# Design review of a minibinder against human NEURL4

The target was human Neuralized-like protein 4 (NEURL4).

Target sequence: TLEFLENHGKNILLSNGNRTATRVASYNQGIVVINQPLVPQLLVQVRIDFLNRQWTSSLVLGVITCAPERLNFPASACALKRAAWLLRGRGVFHNGLKICEKFGPNLDTCPEGTILGLRLDSSGGLHLHVNGVDQGVAVPDVPQPCHALVDLYGQCEQVTIVNP

Starting binder sequence: SKEDLAKKLIELYKKALELVEKGASEEEIRKLLEEVVKIAEELGDEYLIDFAKLALEEFEDGDLDLLRYYIELALEYAEELLE

Co-folded model of the target and the binder:
Amino acid sequence: TLEFLENHGKNILLSNGNRTATRVASYNQGIVVINQPLVPQLLVQVRIDFLNRQWTSSLVLGVITCAPERLNFPASACALKRAAWLLRGRGVFHNGLKICEKFGPNLDTCPEGTILGLRLDSSGGLHLHVNGVDQGVAVPDVPQPCHALVDLYGQCEQVTIVNP
Amino acid sequence: SKEDLAKKLIELYKKALELVEKGASEEEIRKLLEEVVKIAEELGDEYLIDFAKLALEEFEDGDLDLLRYYIELALEYAEELLE
């Protein structure tokens, strides 16, 4: 069963059998990780449950390639180095650098109720899904094993894992 | 103006890198990084704030490699904002 790991950002409260993550303070310290590594048959989906529009930036999605159970998470996903491949705004980032200027929709403008999905294809390409629609390959060859990551950053205060 | 604040932030980060390379006092560098945090908070940009606080934290921990890393991330981001 897909759940968020108990190891998470300091401002996260897990609920709903660890399928819902809420950021209960500030705008950061909101990293959560899915408990199973991505495999080609697995589509990990989260629904944006609650946004606070006082912030300008919103959630970050991505993958981490190191073992997440004992990782000391930084305040924001952008501080992860070689271990992470991130979707932020319209950009794709790795090792602190923007590697794709525009990919898919702007995550900073996704409304409450949006369902965001991550999966690997058979070639190791990372796909973003938005409300069930495959946006294509964001990252062509992600090292495996990797885990899906959500940073409840800025506007994003709550997400829930949903089944496909 | 927000543009003026961003330009000042960039100048202070570049000065911080210079001071670190020439071995300036820890107090001088700390005061400069604390001013960077203040300016980032005045700008109100969440990523600028995060990078500034991370830089100060790594300086206080004595990790100059990570300090340089976060300053470089902040500079790249701040310059994109001015475009």

All structures described here were computer models of target and binder, and all binding outcomes were predicted from them rather than measured.

## Variant 1: p.Glu58Trp and p.Tyr69Leu

All told, the binder carrying p.Glu58Trp and p.Tyr69Leu was predicted to bind the target as poorly as the starting design, which served as the first baseline. An acid in helix 3 became a large aromatic residue, and an aromatic residue in helix 4 became aliphatic. Neither design could be placed reliably on the target, so there were no contacts to compare. The substitutions were dropped.

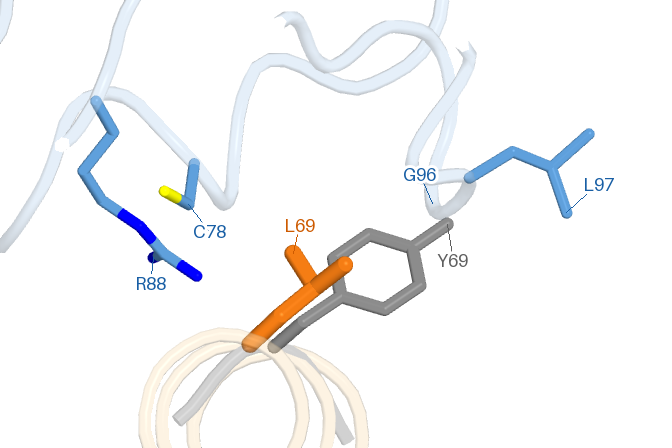
The binder's p.Tyr69Leu with target Cys78, Arg88, Gly96 and Leu97, the old binder laid onto the new pose (old side chain gray, new one orange, target residues blue). Each close-up shows one of several predicted models, with close polar atoms joined by dashes; the discussion ignores those that don't recur across predictions.

## Variant 2: p.Glu58Trp and p.Leu66Glu

With p.Glu58Trp and p.Leu66Glu made, the binder was expected to bind just as poorly as the baseline. This time the tryptophan came with a negative charge in place of a hydrophobic side chain in helix 4. The model again offered no trustworthy binding arrangement, and the starting design remained the baseline.

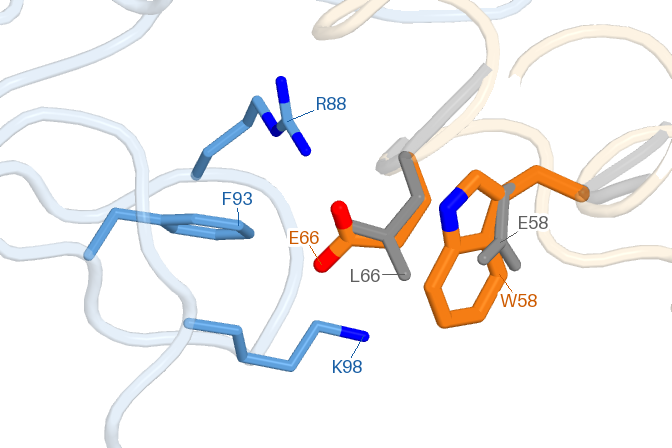
The binder's p.Leu66Glu and p.Glu58Trp with target Arg88, Phe93 and Lys98, the old binder superimposed on the new pose.

## Variant 3: p.Glu58Trp and p.Tyr69Phe

The p.Glu58Trp and p.Tyr69Phe variant was predicted to keep the poor affinity of the baseline. Phenylalanine preserved the ring at binder position 69 and removed only its hydroxyl, and the binder's placement stayed uncertain. Trp58 had not helped in any of these pairings, and nothing was carried forward.

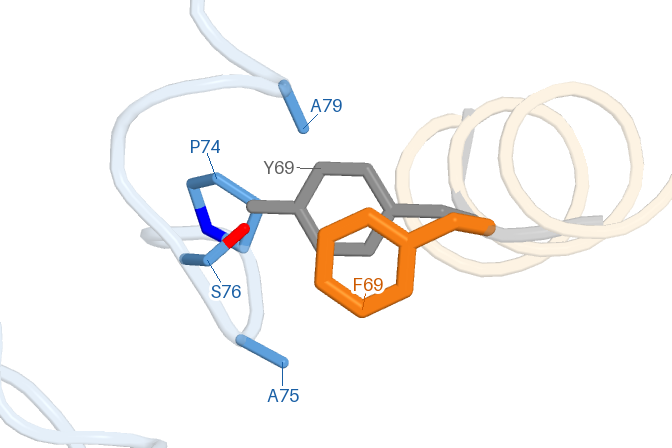
The binder's p.Tyr69Phe with target Pro74, Ala75, Ser76 and Ala79, the old binder overlaid on the new pose.

## Variant 4: p.Glu46Met, p.Leu66Asp and p.Glu76Met

All told, the p.Glu46Met, p.Leu66Asp and p.Glu76Met variant was predicted to bind the target far more strongly. A defined interface appeared. Met46, in binder helix 3, lay against target Tyr27, Trp55, Ser57, Tyr153 and Gly154. In binder helix 4, Asp66 rested against target Lys81 and formed a salt bridge with it, while Met76 met target Phe93.

The largely aromatic patch around binder position 46 plausibly suited a flexible hydrophobic side chain better than glutamate, whose charge is costly to shield from water. Asp66 supplied a complementary charge that leucine lacked, although glutamate there had not been enough in variant 2. No substitution could be credited alone, and all three entered the new baseline.

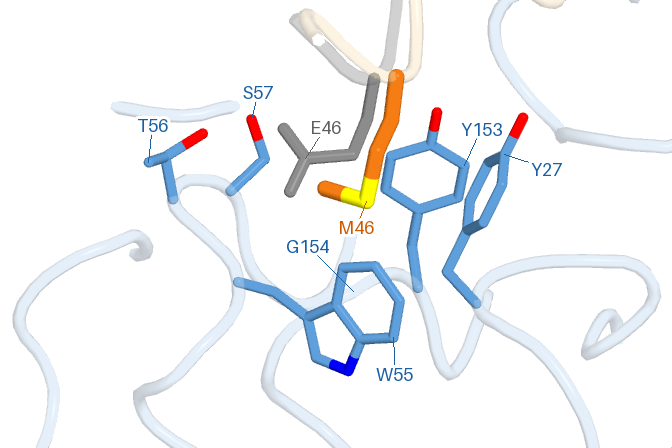
The binder's p.Glu46Met with target Tyr27, Trp55, Thr56, Ser57, Tyr153 and Gly154.

## Variant 5: p.Met46Phe and p.Asp50Asn

Once p.Met46Phe and p.Asp50Asn were made, the binder was expected to bind far worse. In the baseline, binder Met46 occupied the aromatic patch, and Asp50, one turn along helix 3, leaned on target Tyr27 and hydrogen-bonded to target Tyr27, Asn28 and Tyr153. The variant no longer docked convincingly.

A rigid phenyl ring may have fitted badly where methionine could bend. Alternatively, asparagine may have weakened the hydrogen bonding, since it lacks the charge and replaces an acceptor oxygen with a donor group. The two effects could not be separated, and both substitutions were discarded.

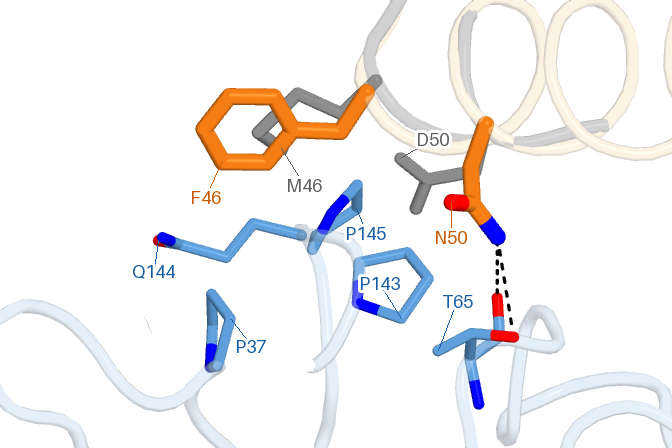
The binder's p.Asp50Asn and p.Met46Phe with target Pro37, Thr65, Pro143, Gln144 and Pro145, the old binder laid onto the new pose.

## Variant 6: p.Tyr47Phe, p.Asp50Met, p.Phe51Leu and p.Tyr77Asp

The variant combining p.Tyr47Phe, p.Asp50Met, p.Phe51Leu and p.Tyr77Asp was predicted to lose a great deal of affinity. Every replaced residue had been at the interface. In binder helix 3, Tyr47 had lain against target Cys78, Arg88 and Tyr153, with a backbone hydrogen bond to the last. Binder Asp50 had made its polar contacts, and binder Phe51 had covered target Cys78 and Ala79. In binder helix 4, Tyr77 had touched and hydrogen-bonded to target Arg88.

No dependable complex remained. Methionine could not reproduce the carboxylate's hydrogen bonds, and removing the rings at positions 51 and 77 probably cost packing, but the share of each change was unknown. Variant 4 stayed the baseline.

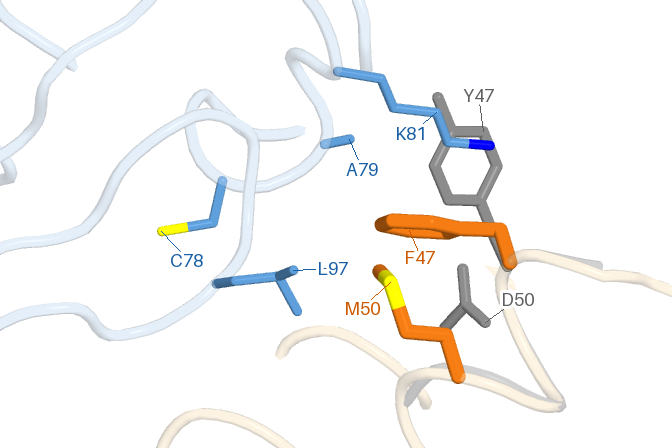
The binder's p.Tyr47Phe and p.Asp50Met with target Cys78, Ala79, Lys81 and Leu97, the old binder superimposed on the new pose.

## Variant 7: p.Met46Leu, p.Phe51Tyr, p.Asp61Arg and p.Glu72Gln

Overall, the p.Met46Leu, p.Phe51Tyr, p.Asp61Arg and p.Glu72Gln variant was predicted to bind much more strongly. Binder Leu46 kept methionine's packing against target Tyr27, Trp55 and Tyr153, though not Ser57 or Gly154, and made backbone hydrogen bonds with target Thr56 and Tyr153. Binder Tyr51 stayed on target Cys78, left Ala79 and gained a hydrogen bond to Arg88. Binder positions 61 and 72 had no lasting target contact before or after.

Other binder residues adjusted. Tyr47 picked up target Ser57 but lost its backbone hydrogen bond to Tyr153. Asp50 traded its hydrogen bond to target Asn28 for one to Ser76 and settled against Tyr153, while binder Asp66 kept its salt bridge to target Lys81 without the close packing.

The shorter leucine may have seated helix 3 better, and the new hydroxyl gave the target arginine a partner that phenylalanine could not. Neither change was tested alone. All four substitutions were carried into the new baseline.

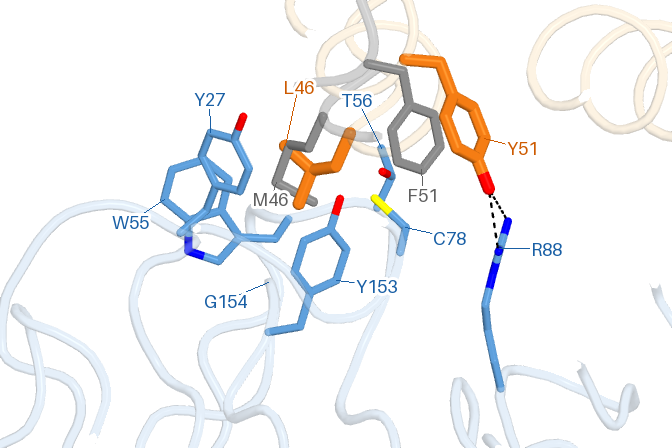
The binder's p.Met46Leu and p.Phe51Tyr with target Tyr27, Trp55, Thr56, Cys78, Arg88, Tyr153 and Gly154.

## Variant 8: p.Tyr70Gln

With p.Tyr70Gln made, the binder was expected to bind about equally well. Tyr70, in binder helix 4, had rested on target Ala79, whereas glutamine hydrogen-bonded to target Lys81. That lysine also switched its salt bridge from binder Asp66 to binder Glu58. The gains and losses apparently balanced, suggesting some freedom in how the lysine was engaged. The substitution was not kept.

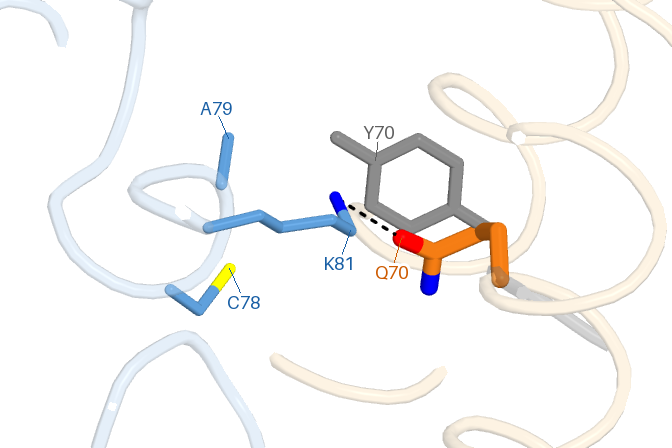
The binder's p.Tyr70Gln with target Cys78, Ala79 and Lys81.

## Variant 9: p.Glu42Gln

The p.Glu42Gln variant was predicted to keep roughly the affinity of the baseline. This position in binder helix 2 made no consistent contact as either acid or amide, which probably explained why its charge mattered little. Elsewhere, binder Tyr47 gained a hydrogen bond to target Arg88 without evident benefit. Variant 7 remained the baseline.

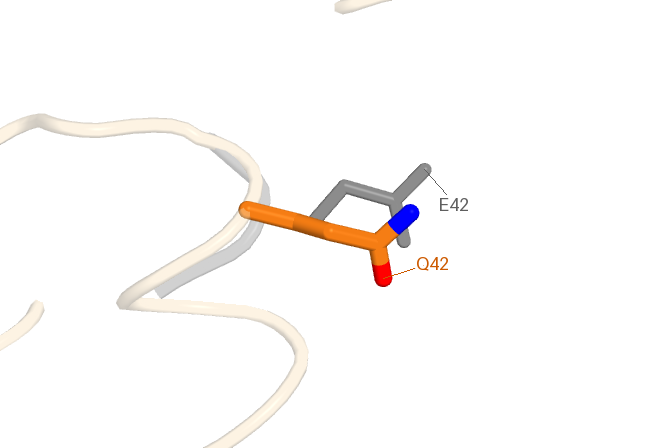
The binder's p.Glu42Gln, with no target residue close enough to be drawn.

## Variant 10: p.Val20Leu and p.Gln72Lys

All told, the p.Val20Leu and p.Gln72Lys variant was predicted to bind much as the baseline did. It enlarged a hydrophobic side chain in binder helix 1 and added a positive charge in helix 4. Neither site engaged the target steadily in either form, consistent with the neutral result, and neither substitution was retained.

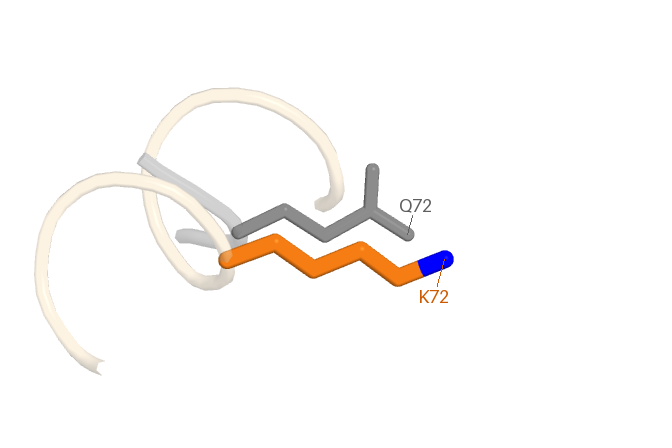
The binder's p.Gln72Lys, with no target residue near enough to appear.

## Variant 11: p.Glu41Lys, p.Leu43Ser and p.Gln72Lys

When p.Glu41Lys, p.Leu43Ser and p.Gln72Lys were made, the binder was expected to bind slightly worse. Alongside the lysine in helix 4, the variant reversed a charge and replaced a hydrophobic residue with a small polar one in helix 2. None of these positions held a stable target contact before or after, although binder Tyr69 gained packing against target Asn95. The contacts did not explain the small decline, and the baseline was unchanged.

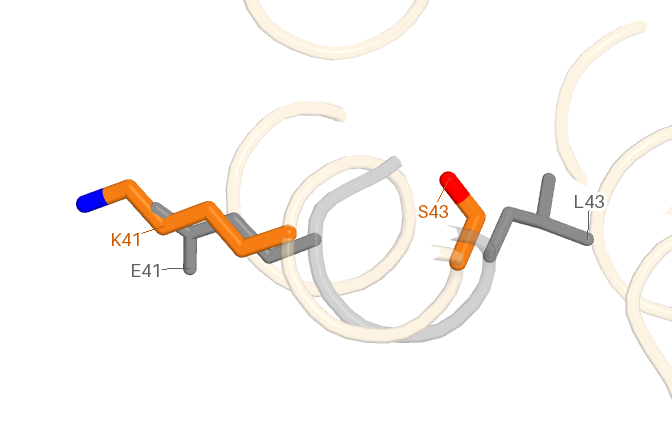
The binder's p.Glu41Lys and p.Leu43Ser, with no target residue within drawing distance.

## Variant 12: p.Leu43Ser and p.Met76Leu

The p.Leu43Ser and p.Met76Leu variant was predicted to gain a little affinity. Binder position 43 again made no persistent contact. Binder Met76, which had met target Phe93 in variant 4, no longer had a regular partner in the baseline, and its replacement just grazed target Leu97.

That hydrophobic touch may have helped, but it was thin evidence. Ser43 had now appeared in both a slightly worse and a slightly better variant, leaving its own effect unresolved. Both substitutions joined the baseline.

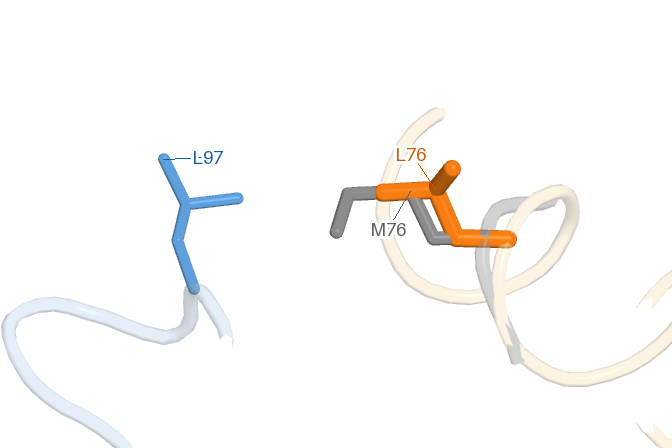
The binder's p.Met76Leu with target Leu97.

## Variant 13: p.Glu80Trp

On balance, the p.Glu80Trp variant was predicted to bind about as strongly as the baseline. Glu80, near the end of binder helix 4, had formed a salt bridge with target Lys98 while sitting close to the like charge of target Glu101. Tryptophan only brushed Lys98, and binder Tyr69 lost its hydrogen bond to the backbone of target Gly96. Relief of the repulsion may have offset these losses. Glu80 was retained.

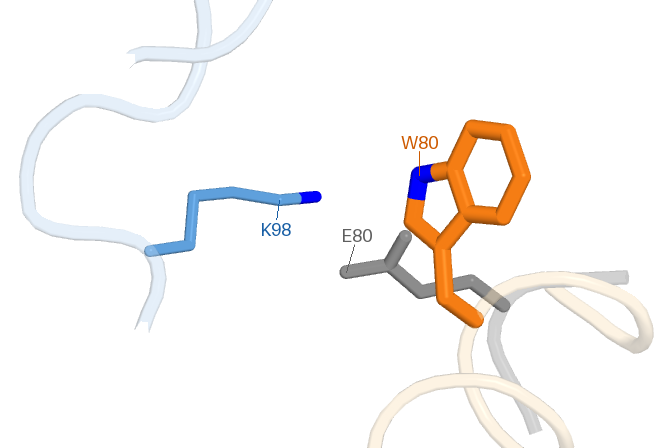
The binder's p.Glu80Trp with target Lys98.

## Variant 14: p.Asp50Phe and p.Asp66Trp

With p.Asp50Phe and p.Asp66Trp made, the binder was expected to bind far worse. Binder Asp50 had hydrogen-bonded to target Tyr27, Ser76 and Tyr153 while nestling against the tyrosines, and binder Asp66 had paired with target Lys81. With bulky aromatic residues at both sites, the binder had no credible position on the target. Lost polar interactions and crowding were both plausible causes, and neither substitution could be blamed alone. Both were rejected.

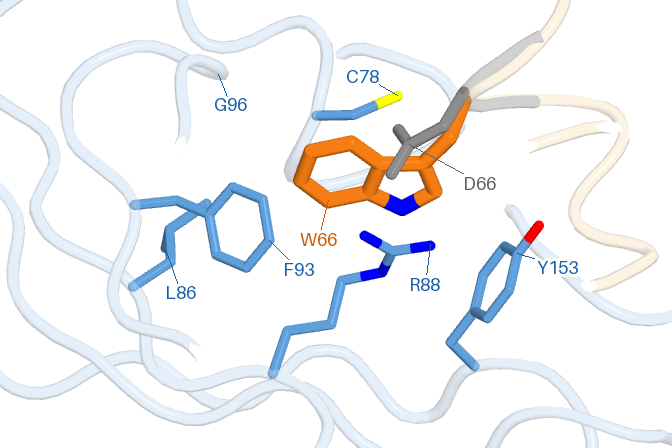
The binder's p.Asp66Trp with target Cys78, Leu86, Arg88, Phe93, Gly96 and Tyr153, the old binder overlaid on the new pose.

## The final design

Variant 12 was the best design overall, with a confidently modeled interface and far better predicted binding than the start. Relative to the starting sequence, it carried p.Leu43Ser, p.Glu46Leu, p.Phe51Tyr, p.Asp61Arg, p.Leu66Asp, p.Glu72Gln and p.Glu76Leu.

Final binder sequence: SKEDLAKKLIELYKKALELVEKGASEEEIRKLLEEVVKIAEESGDLYLIDYAKLALEEFERGDLDDLRYYIQLALLYAEELLE

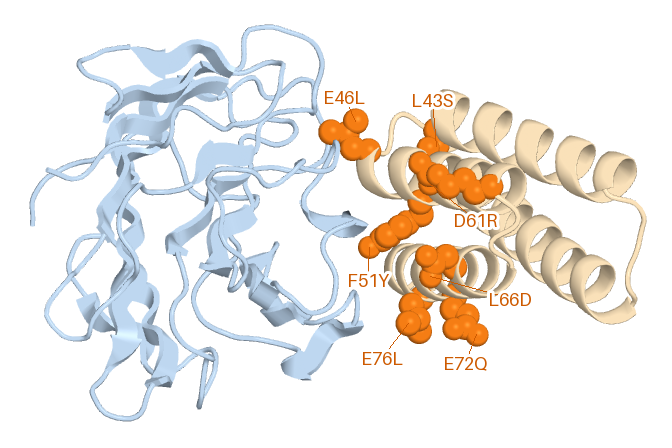
The whole final complex, with the target pale blue, the binder pale orange and the side chains that differ from the start as orange spheres.

## What the predictions favored

The predictions favored an interface carried by binder helices 3 and 4, although both large gains came from grouped substitutions. On helix 3, they favored leucine or methionine at position 46, against target Tyr27, Trp55 and Tyr153, and aspartate at position 50, hydrogen-bonded to target Tyr27, Ser76 and Tyr153. Binder Tyr47 and Tyr51 supplied rings against target Cys78 and contacts with Arg88, while binder Leu54 covered target Ala79.

On helix 4, the favored design had an acid at position 66 facing target Lys81. Binder Tyr69 lay on that lysine and hydrogen-bonded to the backbone of target Asn95 and Gly96, and the hydrophobic binder Leu73 met target Gly96 and Leu97. Binder positions 70 and 80 each tolerated the replacement tried, and variants confined to sites away from the interface changed little.

The predictions argued most strongly against disturbing binder Asp50 and its neighbors. Every variant that replaced it lost a reliable binding arrangement, though always alongside other substitutions. With the same caveat, they discouraged aromatic bulk at binder positions 46 and 66 and removal of the rings at positions 51 and 77.